The target is a peptidase C39 domain-containing protein from Eubacteriales, and the sequence shown may be a single domain of it. The binding site combines a loop, a neighbouring helix and the edges of nearby strands, offering both nonpolar side chains and polar groups. All structures and binding outcomes here come from computation, and none has been measured.

Target sequence: MQWDKRWGYKMYGDDVAGLTACGPVCLSMVSVYLLQDTKYSPDYMIDWAKKNGYCVKGHGSLWTLISEGGKKLGLDATEIPLDEQRIINNLEVGNPIICIMGPGAFTSTGHFIVLTGYENGKIKINDPNSYSNSEKEWEYDDIYDQINNLWVLRQQ

Starting binder, an 88-residue minibinder: GDDDDDDDDDDEEDEEIKEQLYIAINALRYDADNGEFKSLEDLQESLSRTGNFIDHLAEDLSDEDAAEIMRLFYEAAREARRKYRERQ

Structure prediction before any mutation:
Amino acid sequence: MQWDKRWGYKMYGDDVAGLTACGPVCLSMVSVYLLQDTKYSPDYMIDWAKKNGYCVKGHGSLWTLISEGGKKLGLDATEIPLDEQRIINNLEVGNPIICIMGPGAFTSTGHFIVLTGYENGKIKINDPNSYSNSEKEWEYDDIYDQINNLWVLRQQ
Amino acid sequence: GDDDDDDDDDDEEDEEIKEQLYIAINALRYDADNGEFKSLEDLQESLSRTGNFIDHLAEDLSDEDAAEIMRLFYEAAREARRKYRERQ
Repeated sequence: MQWDKRWGYKMYGDDVAGLTACGPVCLSMVSVYLLQDTKYSPDYMIDWAKKNGYCVKGHGSLWTLISEGGKKLGLDATEIPLDEQRIINNLEVGNPIICIMGPGAFTSTGHFIVLTGYENGKIKINDPNSYSNSEKEWEYDDIYDQINNLWVLRQQ
Repeated sequence: GDDDDDDDDDDEEDEEIKEQLYIAINALRYDADNGEFKSLEDLQESLSRTGNFIDHLAEDLSDEDAAEIMRLFYEAAREARRKYRERQ
């Protein structure tokens, strides 16, 4: 199953208010992919996340949006340690990884992205706030020290 | 208007919560400074536990205070990782 970079960008664009919605948009991308059901649109997931108390105005989403929220949606959402080979192994078998990033290439504060694949020694990502970041191929060494936490998501 | 009671309690609880969160962030910085992380997995586990702790308590703060605390945490996390790498 292929990831469509247009899904993240088309749904959200480059709005600064997207910092508060990047978590739900990442979960939307992963849920549509894993559950194969487009009802999990960004708009649906944003409202769902607010209703369930996962949003902090001015910051964005709590990390429990991914772990607790993913499980409520019927996904396996497992926090994993930061390890290059474990990340690669999951991406190669089709398990996406949601990361909460700290300051660096993606954000000055905090920002959720999705790792979607590994190809030719490079990591593929969907960044809900940046089409250009989503088109790039990334070296692990360019991103790993910006990852504050990460969760593998799988269909149960 | 019928809700006069919330302001006093919220102010005291917010300051106690912020103090706990600053302590947690500073503990992370201290551990990084003193080489307490024996592997990337140890560091990552500390980052994830601290971040989860901050996220749970931050929901009891104003959004402005919560956002600032998370910014400080993200900066501490980056510095902890840098110091870990320098010790390798």

The binder presents its second and third helices to the target. The second runs past target L62, W63, E79, L82, N148 and N149, while the third lies along target V56, K57, H59 and I100. Each candidate alters the current lead, initially the starting binder, and is compared with it. All substitutions are in the binder.

What does H to K at position 56, in the second helix, do?

The candidate ranks better and becomes the current lead. Both histidine and lysine only graze target T64, so the contacts do not explain the gain. Lysine's positive charge may suit the neighbourhood of target E68, though no salt bridge appears at this stage.

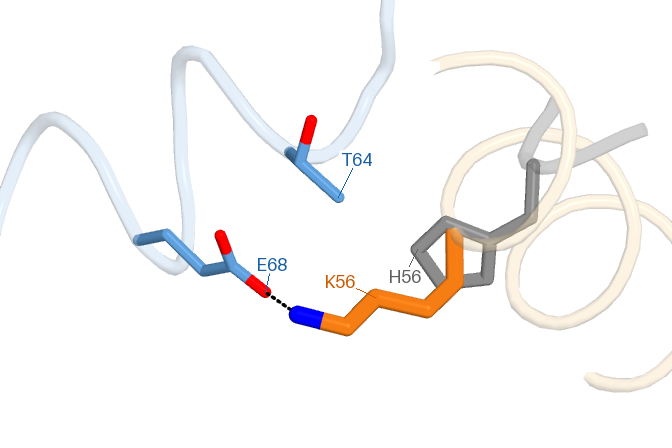
H to K at binder position 56 beside target T64 and E68, with the old side chain gray, the new one orange and target residues blue. Throughout, dashed lines are the polar contacts of just the one model drawn; the text follows the consensus of the predictions, so the two can differ.

How does the binder fare with K to Y at position 56, M to Q at 70 and R to S at 81?

Predicted affinity falls sharply, and the binder can no longer be placed reliably. In the lead's third helix, M70 rests against target H59 and L62, and R81 hydrogen-bonds to target N148 and the D145 backbone. Glutamine is more polar than methionine and serine much shorter than arginine, but the loss cannot be assigned to any one substitution.

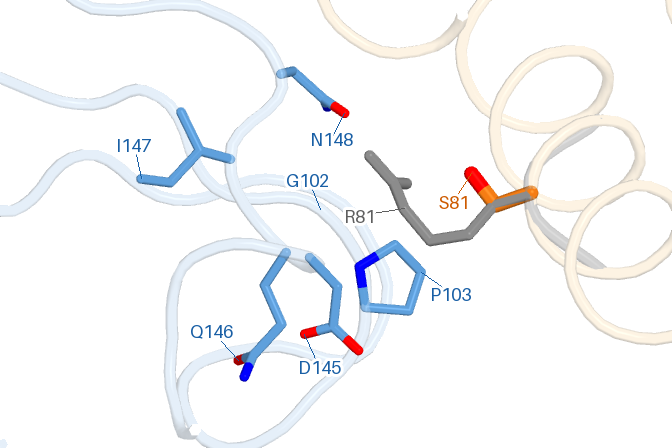
R to S at position 81, overlaid on the earlier pose, near target D145, Q146, I147 and N148.

What follows from D to S at position 63, in the third helix?

This is predicted to weaken binding greatly, leaving the pose uncertain. Binder D63 lies against target K57. Serine is shorter and neutral, so it plausibly gives up both that contact and a favorable charge near the lysine.

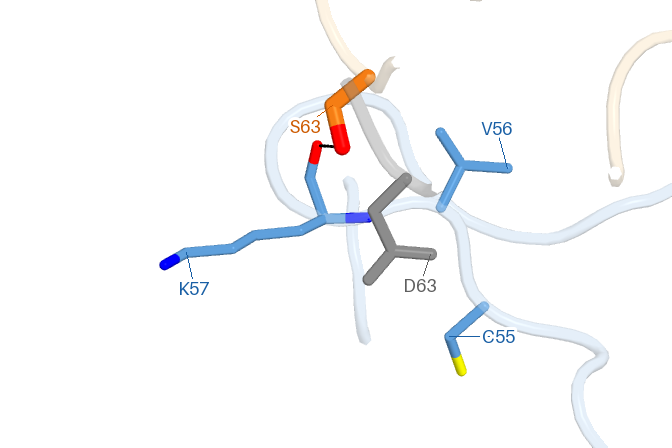
D to S at position 63, with target C55, V56 and K57.

What is the effect of L to M at position 40, D to F at 55 and R to L at 78?

The candidate underperforms badly in silico, with no dependable pose. In the lead, L40 touches target Y144 and D145, R78 touches target P103, and D55 sits against target L62 and W63, hydrogen-bonding to the W63 backbone. A phenylalanine side chain cannot make that bond and needs more room, which is one possible cause among the three changes.

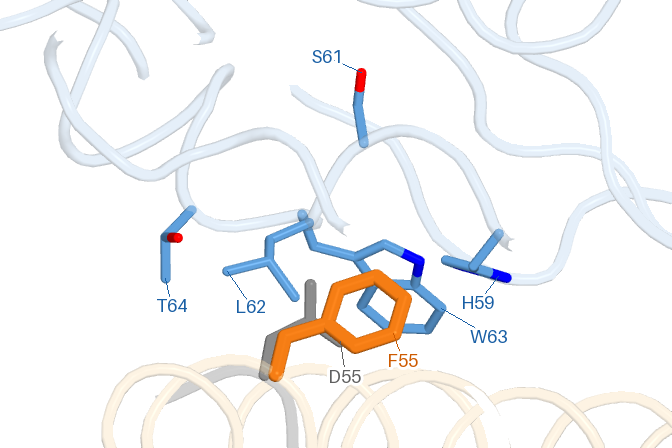
D to F at position 55, overlaid on the earlier pose, beside target L62, W63 and T64.

How does M to R at position 70 compare on its own?

It ranks far worse, and no trustworthy complex emerges. Methionine offers a flexible, nonpolar surface to target H59 and L62. Arginine probably pushes a charged group into a spot that cannot satisfy it. The earlier glutamine fits this dislike of polarity, although it came with other changes.

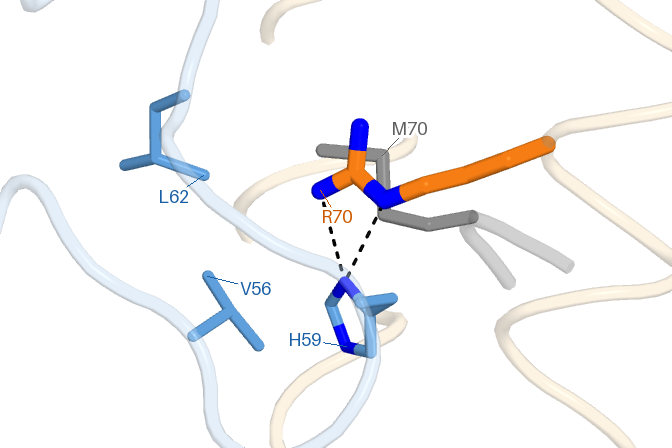
M to R at position 70, with target V56, H59 and L62.

What happens with S to L at position 48, N to M at 52 and D to L at 63?

Predicted affinity drops steeply, and the binder's placement becomes doubtful. In the lead's second helix, S48 hydrogen-bonds to target E79 and touches target N149, while N52 hydrogen-bonds to both. Leucine and methionine are ill suited to these polar partners. The candidate also loses D63, whose replacement was already costly, so the blame cannot be divided.

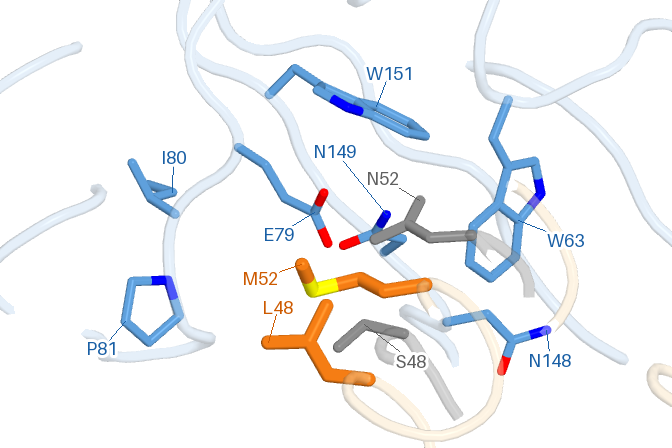
S to L at position 48 and N to M at 52, near target W63, E79, N148 and N149.

Where do E to K at position 41, K to Q at 56 and R to Y at 81 leave the design?

They are predicted to weaken binding severely, and the pose is unresolved. Binder E41 and K56 only brush target L82 and T64, respectively, whereas R81 hydrogen-bonds to target N148 and the D145 backbone. A rigid tyrosine is unlikely to reproduce arginine's bonds, making position 81 a reasonable but untested suspect.

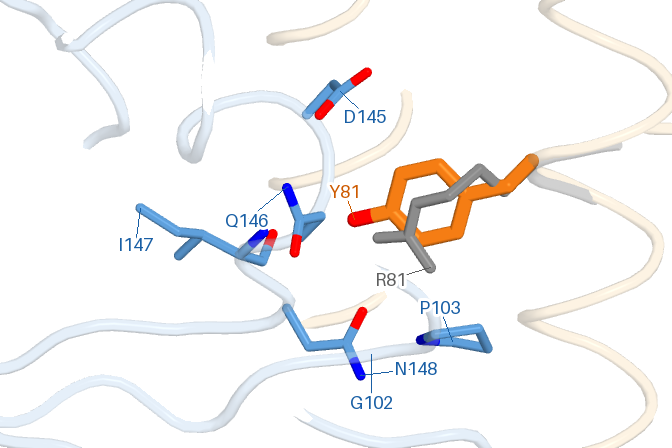
R to Y at position 81, overlaid on the earlier pose, near target P103, D145 and N148.

What does A to E at position 67, in the third helix, bring?

The candidate ranks much worse and has no reliable placement. Binder A67 lightly meets the target loop from V56 to H59. Its faint contacts may simply reflect its small size: glutamate probably crowds the loop or brings a charge too near its backbone.

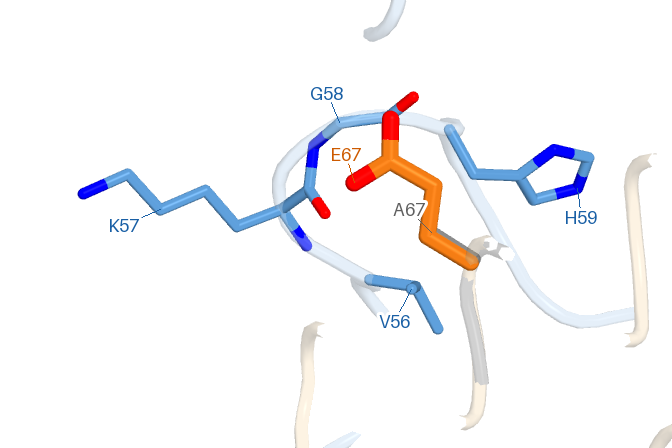
A to E at position 67, overlaid on the earlier pose, facing target V56, K57, G58 and H59.

How does D to N at position 55, in the second helix, turn out?

Predicted affinity rises greatly, and this becomes the current lead. Asparagine keeps aspartate's contacts with target L62 and W63, including the hydrogen bond to the W63 backbone. Elsewhere, binder E59 gains contact with target T64, binder D63 with target V56, and binder A67 with target G58. A neutral amide is likely easier to bury beside nonpolar residues than a carboxylate of the same size, which may let the helices settle closer.

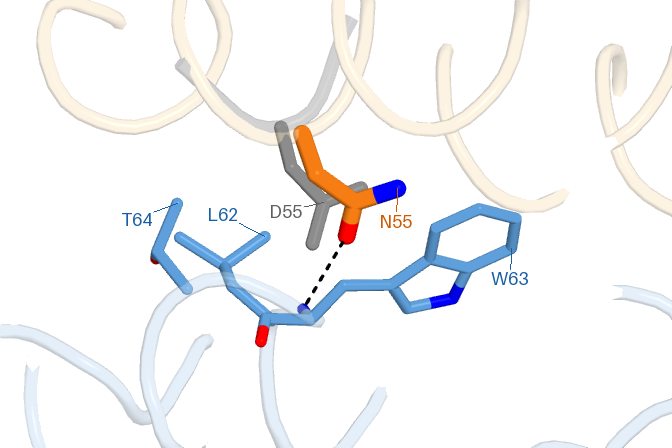
D to N at position 55, with target L62, W63 and T64.

What comes of L to P at position 40, S to A at 48 and E to Q at 59?

The candidate outperforms the current lead in silico and replaces it, so all three substitutions carry forward. Binder Q59 still touches target L62 and hydrogen-bonds to target T64, but no longer holds a negative charge near target E68. Binder A48 keeps contact with target N149, and P40 keeps target Y144 while losing D145. Binder E41 gains target L82, and binder D63 loses target V56. Relief of charge repulsion is an appealing explanation, but no candidate isolates it.

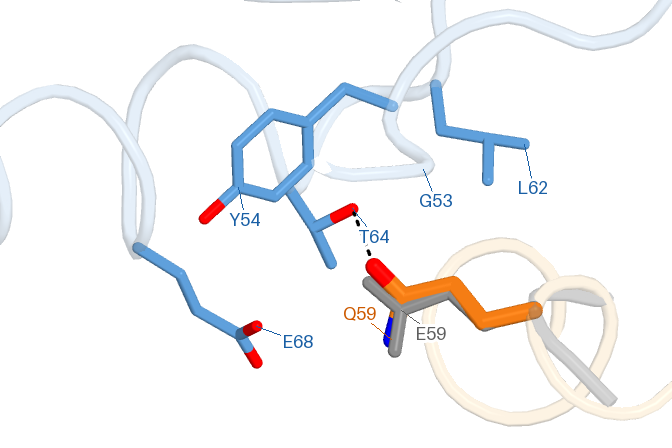
E to Q at position 59, with target Y54, L62, T64 and E68.

What results from P to D at position 40, Q to L at 44 and K to R at 56?

The candidate ranks far worse. Its pose shifts, and none of the new residues keeps a stable contact. In the lead, P40 touches target Y144, K56 now forms a salt bridge with target E68, and Q44 touches target L82 while hydrogen-bonding to the target's N148 backbone. Contacts from binder E41 to target L82 and binder R81 to target Q146 also vanish. Leucine cannot replace the glutamine's hydrogen bond, which may contribute.

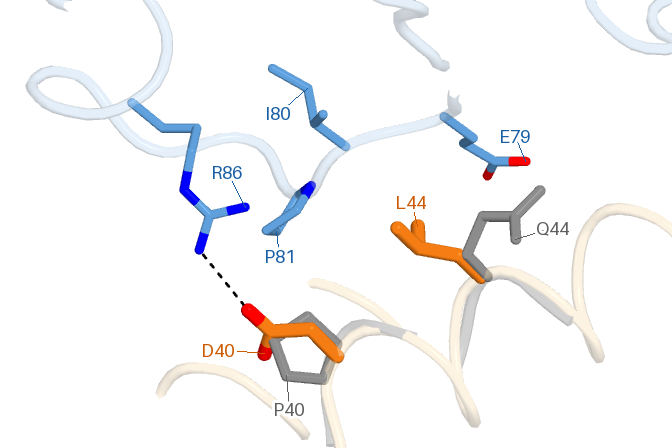
Q to L at position 44 and P to D at 40, with the old binder overlaid on the new pose, near target E79, I80, P81 and R86.

How do E to Y at position 41, G to A at 51 and Y to F at 74 perform?

They underperform by a wide margin in silico, with no credible pose. Binder Y74 nestles against target H59, I100 and G110 and hydrogen-bonds to target W63, and phenylalanine lacks its hydroxyl. Added bulk could also matter, since binder G51 skims target W63 and E41 meets target L82. These possibilities remain entangled.

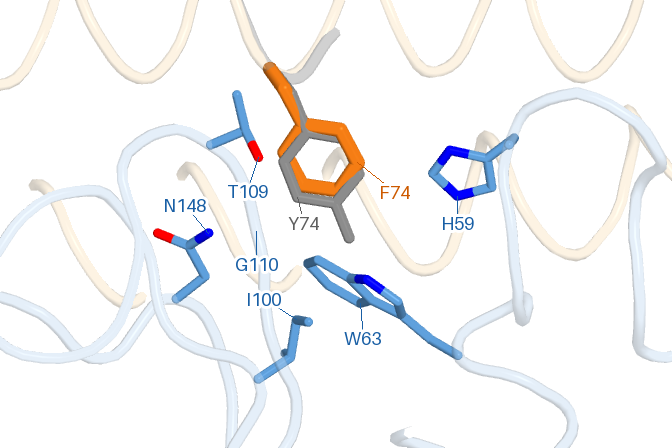
Y to F at position 74, overlaid on the earlier pose, among target H59, W63, I100 and G110.

What does Q to H at position 59 do?

Predicted affinity is essentially unchanged, so glutamine stays. Histidine preserves the contacts with target L62 and T64, including the T64 hydrogen bond. It also touches target Y54 and bonds to the target's G53 backbone, while binder A58 reaches target L62. Extra contacts evidently need not improve a prediction, and either polar residue seems adequate here.

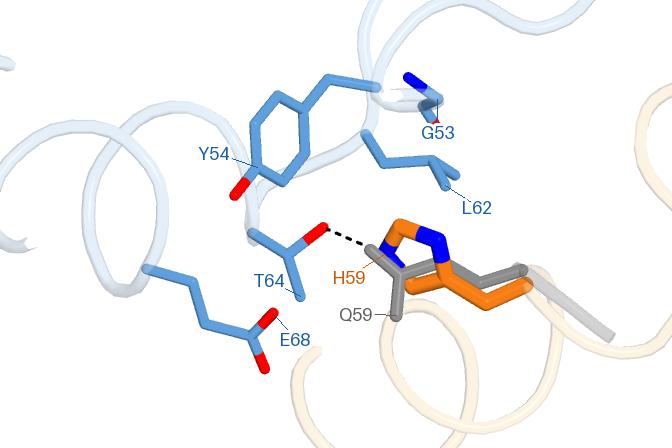
Q to H at position 59, with target G53, Y54, L62, T64 and E68.

How does P to D at position 40 fare alone?

It ranks about level with the current lead, which keeps proline. Aspartate retains contact with target Y144 and adds a hydrogen bond to it. This suggests that the earlier loss involving D40 arose from position 44, position 56 or the combination.

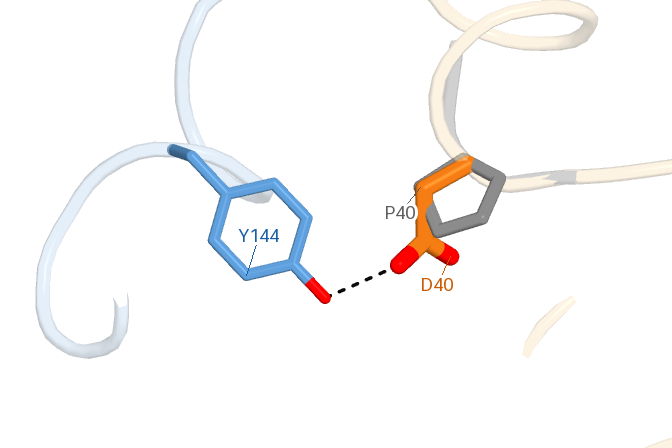
P to D at position 40, beside target Y144.

What is the effect of R to N at position 85, near the end of the third helix?

The ranking hardly moves, and arginine is retained. Binder R85 forms a salt bridge with target D145 and hydrogen-bonds to its backbone, whereas asparagine makes no lasting contact. These bonds may be worth little because water competes for them at the interface's edge.

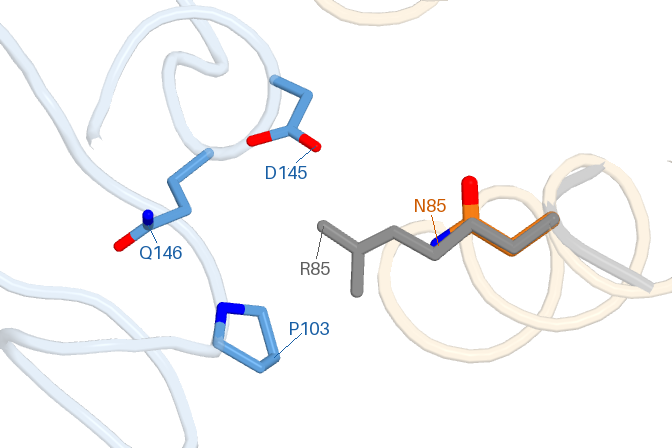
R to N at position 85, with target P103, D145 and Q146.

What follows from K to S at position 56?

The candidate performs about the same in silico, and the lead stands. Serine gives up the salt bridge with target E68 and only grazes target T64. The bridge therefore seems dispensable in this design, and the earlier gain from lysine may have owed something to removing histidine.

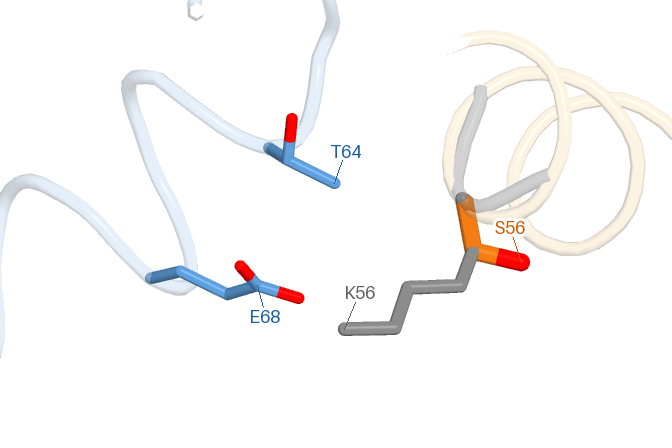
K to S at position 56, near target T64 and E68.

What happens with A to P at position 48?

This is predicted to weaken binding, and alanine stays. Proline still touches target N149, but binder P40 loses target Y144, E41 loses target L82, and Q44 loses its bond to the target's N148 backbone. New contacts from binder D63 to target V56 and binder R81 to the target's I147 backbone do not appear to compensate. Proline lacks the backbone NH that a helix needs, so it probably distorts this stretch.

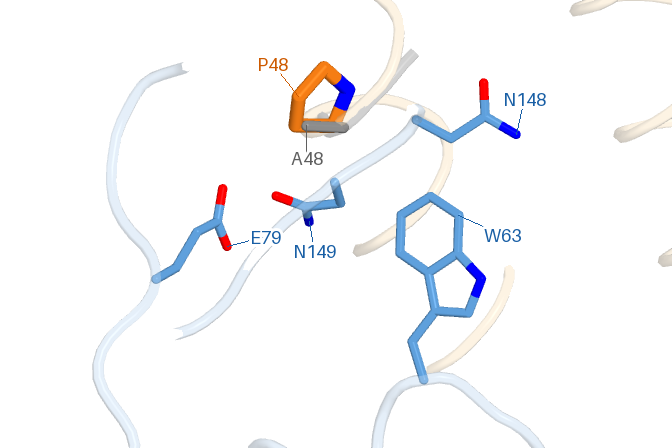
A to P at position 48, with target W63, E79, N148 and N149.

The best design overall carries L to P at position 40, S to A at 48, D to N at 55, H to K at 56 and E to Q at 59. It ranks far better than the starting binder, and its interface is predicted with confidence.

Final sequence: GDDDDDDDDDDEEDEEIKEQLYIAINALRYDADNGEFKSPEDLQESLARTGNFINKLAQDLSDEDAAEIMRLFYEAAREARRKYRERQ

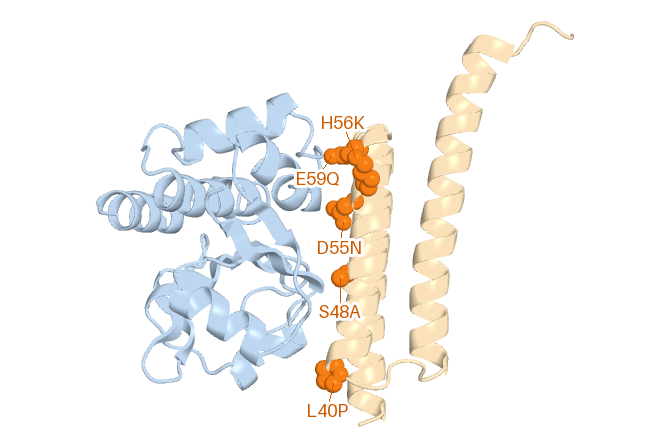
The final complex, with the target pale blue, the binder pale orange and side chains that differ from the start as orange spheres.

For this target, the predictions favor a neutral amide at binder position 55, against target L62 and W63. They also favor aspartate at 63 beside target K57, a small residue at 67 facing the loop, and nonpolar methionine at 70 against target H59 and L62. Single substitutions support each of these choices.

Grouped changes give weaker support for keeping the hydrogen bonds of binder Q44, N52, Y74 and R81, and for an uncharged polar residue at 59 near target E68. Position 48 appears suited to a small, helix-compatible residue, while 40, 56 and 85 tolerate the alternatives tested alone on the final design. The predictions argue against negative charge at 55, serine at 63, large charged side chains at 67 or 70, and proline at 48.